The binder covers a surface of loops, strands and part of a helix on a CheW-like domain-containing protein from Desulfuromonadales. The binder itself is a 64-residue helical miniprotein.

Target sequence: MEQLLTFCLGGELYGLEIAHIQEVVEAPPLYTIPRAPAAMPGALNFHGSILPVLDLAAFLDFAPGKRDARVLVLSPAVAHLALAVTALRGVVPFAPESLLPTREEQTRESCIRAVLTQGREMINLLDLKTLLGRLESL

Starting binder: SIMEQKEQLLKDLKEFISKFPKALPQNKLLKEFYEKVKKEEDEEKIDKLIGKDFIAFIFKHLLR

Backbone model:
């Protein structure tokens, strides 16, 4: 049974596989990166390294709102990047076969690769490949 | 003006660099970019350096 870390972007529930997350850092100081896009509020000093932070809600064009002080440091196999979200929720188990994949066009538009239903909640599974591709095309 | 934007970027970049260890390879690359911008005097080249070139530099060296 695999696990998702769940979080909100705006009023919507998202998830990301725990295997892609190296660490959750609480309230790190963020240092402004000159001329960075508005969706990059800064970088943190992560064990001596410069690690940019991406504000997912801003990047995916949600309305301005609160930002959780915790940041999600991605596994270096994925990217040298941390993600900020509206609010962290929790960890939920899931079976990969229970995912309802989205069509490729929807994934490209939304960065959602699948939807998972857990109880009464629907969780949008974030597609890191699409997200990173959009970030690199800036 | 472009020269004002250049001076602002140099100021901000120097401050950013100061937040991280001096020996860090990423920081050395940032310092090298700082010097490249500082010595450039052609406004058209400066506009490119502080704009598209700087963005490309950030994505190449901080996200990878």
């Amino acid at each position: 049974m695999e696990q998702l870390l769940t979080f909100c972007l705006g009023g919507e529930l998202y998830g990301l596989e725990i295997a892609h997350i190296q660490e959750v850092v609480e309230a790190p100081p963020l240092y402004t990166i000159p001329r960075a896009p508005a969706a990059m509020p800064g970088a943190l000093n992560f064990h001596g390294s410069i690690l940019p932070v991406l504000d997912l809600a801003a990047f995916l064009d949600f309305a301005p709102g609160k930002r959780d002080a915790r940041v999600l440091v991605l596994s270096p196999a994925v990217a040298h990047l941390a993600l900020a979200v509206t609010a962290l929720r929790g960890v939920v188990p899931f079976a990969p076969e229970s995912l309802l994949p989205t069509r490729e066009e929807q994934t490209r538009e939304s960065c959602i690769r699948a939807v998972l239903t857990q109880g009464r909640e629907m969780i949008n599974l974030l597609d890191l490949k699409t997200l990173l591709g959009r970030l690199e095309s800036l | 003006s472009i020269m004002e934007q250049k001076e602002q970027l140099l100021k901000d970049l120097k401050e950013f660099i100061s937040k991280f260890p001096k020996a860090l390879p990423q920081n050395k690359l940032l310092k090298e970019f700082y010097e490249k911008v500082k010595k450039e005097e052609d406004e058209e080249k400066i506009d490119k350096l502080i704009g598209k070139d700087f963005i490309a530099f950030i994505f190449k060296h901080l996200l990878r």

All structures and binding outcomes here are computed; none has been measured. Each variant is made from the running best, initially the starting binder, and compared with it.

## Isoleucine 55 to tyrosine

Binder Ile55, in helix 3, only grazes target Arg35 and Leu138. Is predicted binding weaker or stronger with tyrosine there?

Neither, so Ile55 stays. Tyrosine hydrogen-bonds to the backbone of target Arg35 and rests on Pro37, but these additions bring no clear benefit.

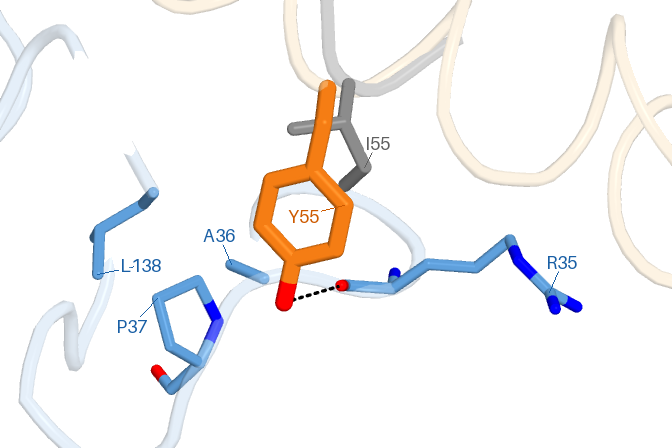
Isoleucine 55 to tyrosine, with the old side chain gray, the new one orange, and target Arg35, Ala36, Pro37 and Leu138 blue. These views use one predicted model apiece and draw its polar contacts as dashes; the description keeps to bonds found in a majority of the models.

## Leucine 62 to serine

Binder Leu62, late in helix 3, lies against target Ile50. Say it becomes serine: gain, loss, or no real change?

No real change is predicted, and Leu62 stays. Serine meets target Pro52 and forms a backbone hydrogen bond with His80, which may offset the lost packing.

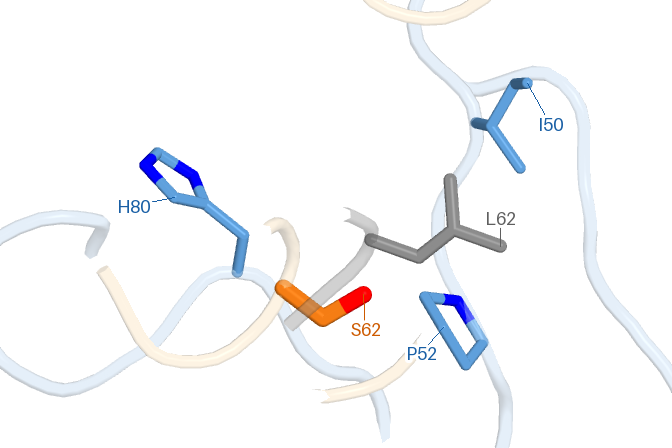
Leucine 62 to serine, beside target Ile50, Pro52 and His80.

## Glutamine 26 to tyrosine

Binder Gln26, in helix 2, sits against target Ile50 and hydrogen-bonds to its backbone. In which direction does tyrosine push predicted binding?

Downward. Tyrosine only brushes that residue, probably because its rigid ring cannot reproduce the flexible amide's hydrogen bond.

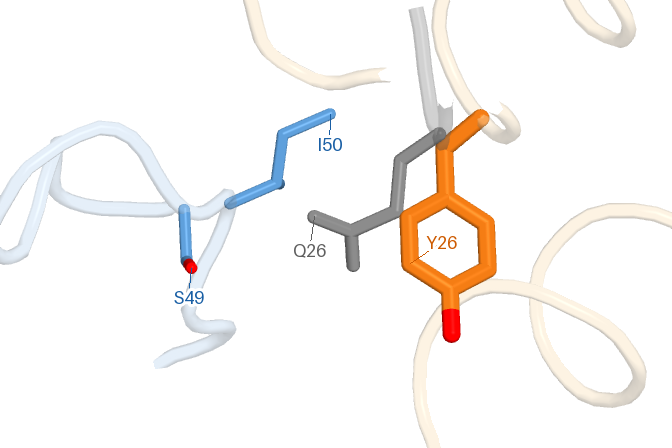
Glutamine 26 to tyrosine, near target Ser49 and Ile50.

## Glycine 51 to tryptophan

Binder Gly51, in helix 3, scarcely reaches target Arg35. Does tryptophan make this a better binder?

No, a worse one, as modelled. The ring does lie against Arg35, so the contacts leave the decline unexplained.

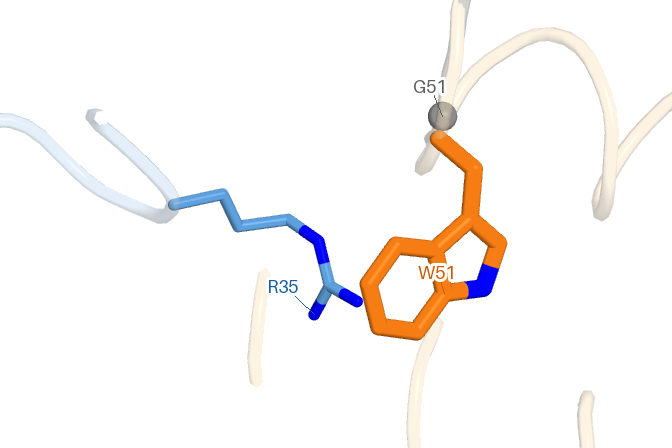
Glycine 51 to tryptophan, with target Arg35.

## Aspartate 12 to tyrosine

Binder Asp12, in helix 1, rests on target Pro34. With tyrosine there, how does the binder compare with the running best?

It is predicted to bind far worse. No reliable bound arrangement emerges, so crowding by the large ring is only a guess.

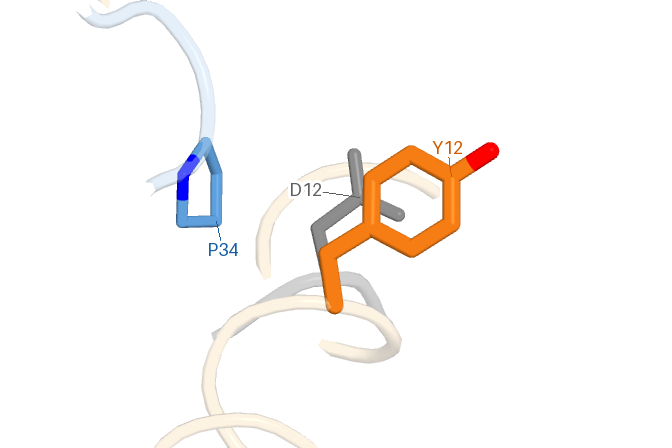
Aspartate 12 to tyrosine, with target Pro34.

## Leucine 63 to isoleucine

Binder Leu63, at the end of helix 3, touches target Pro52 and Leu135. Is the isoleucine variant expected to bind worse?

No, far better, and it becomes the running best. Ile63 keeps those contacts, adds target Leu81, and forms a backbone hydrogen bond with His80, while binder Arg64 loses its own bond to that histidine. Branching nearer the backbone seems to fit this nonpolar patch better.

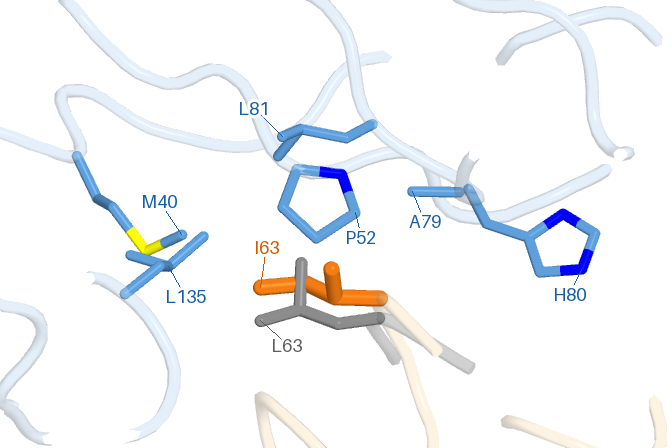
Leucine 63 to isoleucine, among target Pro52, His80, Leu81 and Leu135.

## Isoleucine 50 to glutamine

The binder's own Ile50, in helix 3, packs against target Arg35 and hydrogen-bonds to it through the binder backbone. Is predicted binding weaker or stronger with glutamine?

Much weaker. Glutamine also hydrogen-bonds to Arg35, but the packing goes, and binder Ile63 leaves target Leu135. Nonpolar support for the arginine probably matters here.

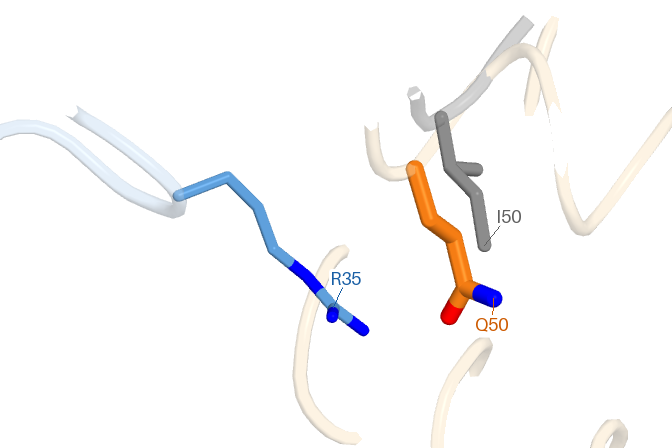
Binder isoleucine 50 to glutamine, beside target Arg35.

## Aspartate 12 to leucine, arginine 64 to lysine

Binder Asp12 touches target Pro34, and the binder's terminal Arg64 now forms a salt bridge with target Glu136. Say they become leucine and lysine respectively: gain, loss, or no real change?

A large predicted loss. The binder shifts, Leu12 settles on target Tyr31 and Ile33, and Lys64 only skims His80 and Glu136. The shift or the missing salt bridge could be responsible, and neither substitution can be blamed alone.

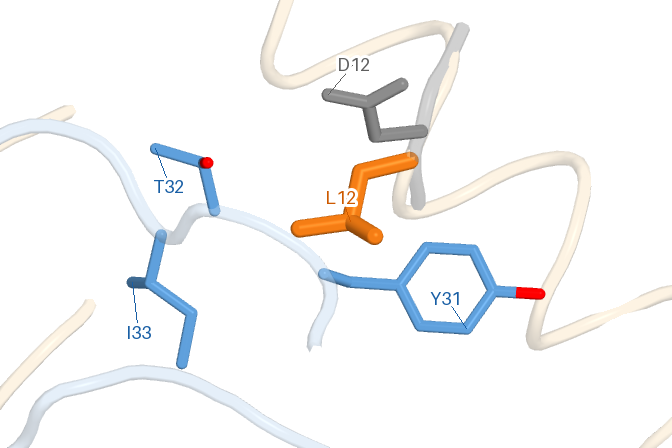
Aspartate 12 to leucine near target Tyr31, Thr32 and Ile33, with the old binder laid onto the new pose.

## Phenylalanine 16 to leucine

Binder Phe16, in helix 1, spans target Tyr31, Thr32, Ile33, Pro34, Ala43 and Ile50. Which way does leucine push predicted binding?

Downward. Leucine makes only glancing contact with Tyr31, Thr32 and Pro34, and appears too small to fill the ring's place.

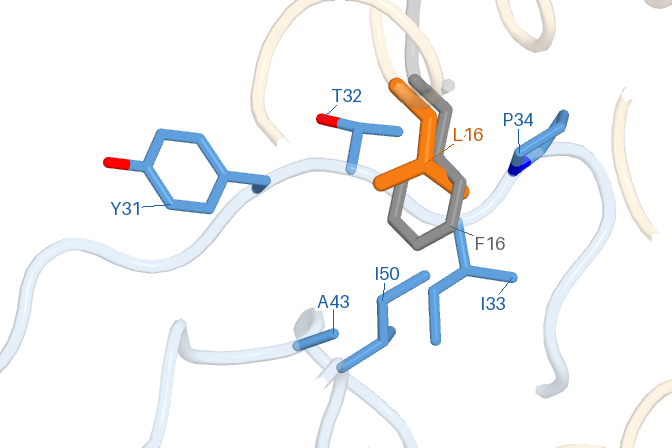
Phenylalanine 16 to leucine, among target Tyr31 to Pro34, Ala43 and Ile50.

## Phenylalanine 59 to lysine

Binder Phe59, in helix 3, leans on target Leu135 and Glu136. Does lysine make a better binder?

No, a far worse one is predicted. Lysine touches target Leu138 and hydrogen-bonds to its backbone and that of Glu136, but leaves Leu135. Binder Ile63 also loses target Leu81, and binder Gln26 its hydrogen bond. The new polar bonds apparently cannot repay these losses.

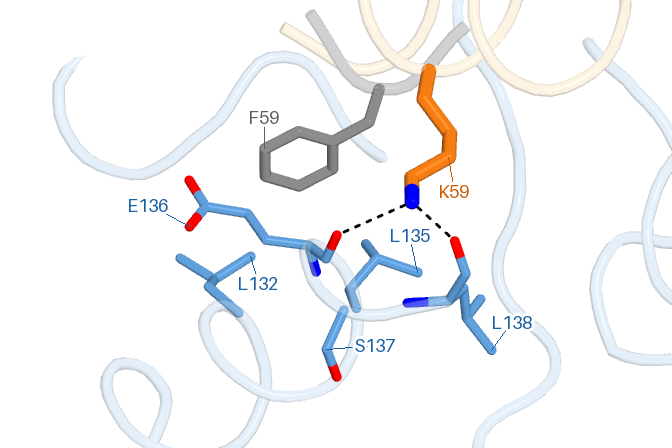
Phenylalanine 59 to lysine, with target Leu132 and Leu135 to Leu138.

## Phenylalanine 59 to valine

With valine replacing the same binder ring against target Leu135 and Glu136, how does the variant compare with the running best?

It is predicted to bind comparably, and Phe59 stays. Valine keeps the same partners, suggesting that this position needs nonpolar surface more than a ring.

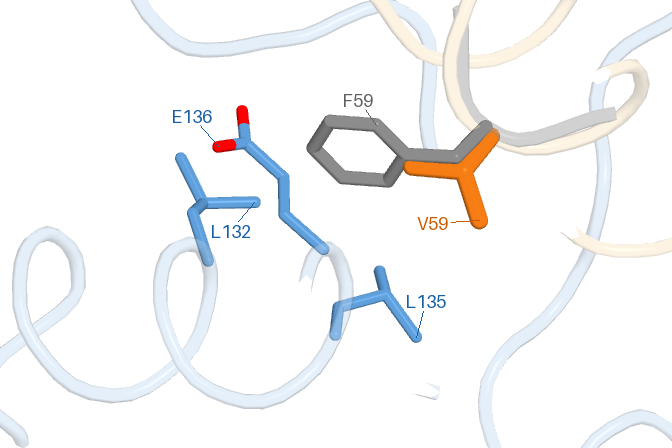
Phenylalanine 59 to valine, beside target Leu132, Leu135 and Glu136.

## Leucine 62 to lysine

Binder Leu62 now contacts target Ile50 and Pro52. Is the lysine variant expected to bind worse?

Yes, far worse. Lysine finds no lasting partner, and neighbouring Ile63 loses target Leu81. Since serine is tolerated in the starting binder, length and charge are likelier causes than polarity alone.

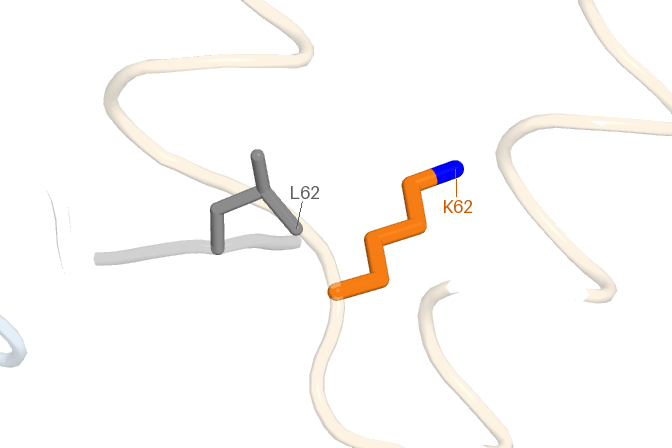
Leucine 62 to lysine, with the old binder laid onto the new pose and no target residue close enough to draw.

## Phenylalanine 20 to lysine, leucine 24 to glutamine

In the binder loop after helix 1, Phe20 covers target Tyr31, Leu44, Asn45 and Ile50, while Leu24 meets target Gly48, Ser49 and Ile50. Is predicted binding weaker or stronger with lysine and glutamine in their places?

Much weaker, and the binder cannot be placed with confidence. Removing so much nonpolar surface is a plausible cause, though each substitution's share is unknown.

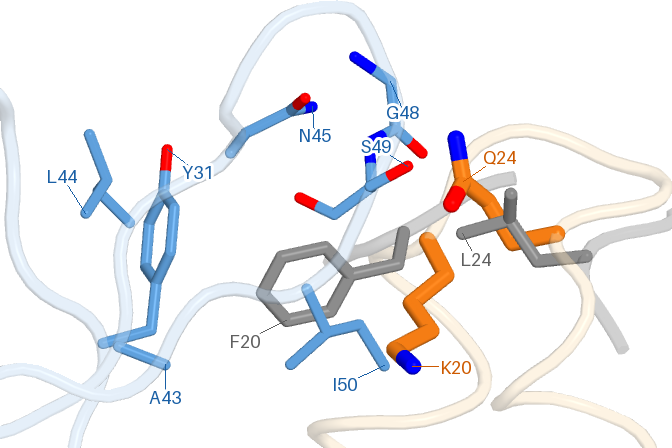
Phenylalanine 20 to lysine and leucine 24 to glutamine, laid onto the earlier pose near target Tyr31, Ala43 to Asn45 and Gly48 to Ile50.

## Isoleucine 55 to tyrosine, with Ile63

Binder Ile55 now lightly brushes target Arg35, Pro37 and Leu138. Say it becomes tyrosine in this setting: gain, loss, or no real change?

A predicted gain, and Tyr55 joins the running best. It lies against target Pro37, Leu135 and Leu138 and hydrogen-bonds to the Leu135 backbone. The same substitution is neutral alongside Leu63, so Ile63 may seat helix 3 in a way that lets the ring reach the target helix.

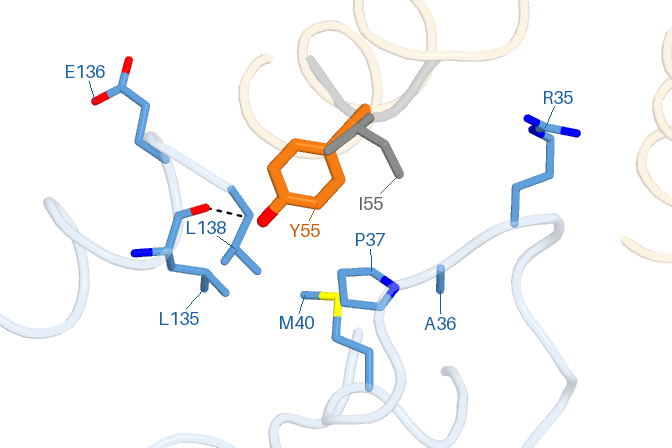
Isoleucine 55 to tyrosine, among target Arg35, Pro37, Leu135 and Leu138.

## Leucine 9 to phenylalanine, leucine 24 to lysine

Binder Leu9, in helix 1, touches target Pro34 and Arg35, and binder Leu24 touches target Ser49 and Ile50. In which direction do phenylalanine at 9 and lysine at 24 push predicted binding?

Upward, and both are carried forward. Phe9 keeps the same partners, while Lys24 has no stable one. Binder Ala23 now packs against target Ile50 and forms a backbone hydrogen bond with Gly48. The larger ring, the resettled loop or both may account for the gain.

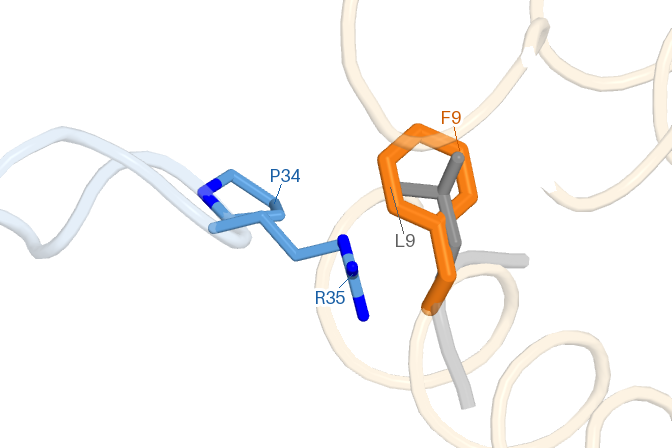
Leucine 9 to phenylalanine, beside target Pro34 and Arg35.

## Leucine 62 to asparagine

Binder Leu62 now rests on target Pro52. With asparagine there, how does the binder compare with the running best?

It is predicted to bind far worse. Asparagine keeps Pro52 and makes a backbone hydrogen bond with target His80, while binder Ile63 loses both interactions. Serine makes that bond without penalty in the starting binder, so the cost here probably comes from unseating Ile63.

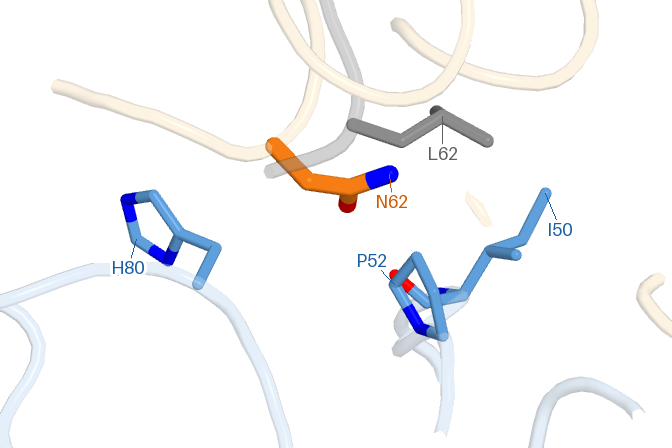
Leucine 62 to asparagine, near target Ile50, Pro52 and His80.

## Phenylalanine 20 to tyrosine

Binder Phe20 now nestles among target Tyr31, Ala43, Leu44, Asn45 and Ile50. Is the tyrosine variant expected to bind worse?

Yes, worse. Tyrosine retains only target Ile50, and binder Phe16 loses target Tyr31, Thr32 and Ala43. The added hydroxyl probably does not fit, disturbing both rings.

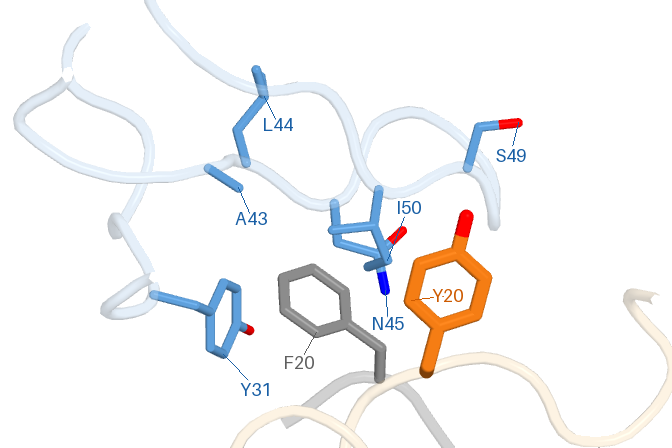
Phenylalanine 20 to tyrosine, among target Tyr31, Ala43 to Asn45, Ser49 and Ile50.

## What this target wants

The best design overall carries leucine 9 to phenylalanine, leucine 24 to lysine, isoleucine 55 to tyrosine and leucine 63 to isoleucine. It is predicted to bind far better than the start, with a confidently modelled interface.

Final binder: SIMEQKEQFLKDLKEFISKFPKAKPQNKLLKEFYEKVKKEEDEEKIDKLIGKDFYAFIFKHLIR

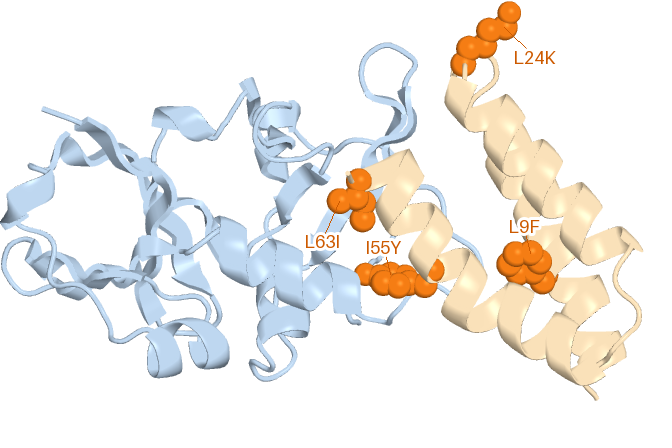
The final complex, with the target pale blue, the binder pale orange, and side chains that differ from the start as orange spheres.

The predictions favor phenylalanines at binder positions 16 and 20, covering the surface around target Tyr31, Ala43 and Ile50, with binder Gln26 bonding to the target backbone nearby. Along target Pro34 and Arg35, they favor a binder with a compact aspartate at 12 and nonpolar side chains at 9 and 50. Phe9 and Lys24 are supported only as a pair.

In binder helix 3, they favor isoleucine at 63 against target Pro52, Leu81 and Leu135 and, with it in place, tyrosine at 55. Position 59 takes either phenylalanine or valine, and leucine is the safest choice at 62.

The predictions argue against lysine at 59 or 62, asparagine at 62, glutamine at 50, large rings at 12, 26 or 51, a smaller side chain at 16 and a hydroxyl on the ring at 20. Across this surface, they favor new hydrogen bonds only where the existing nonpolar packing largely survives.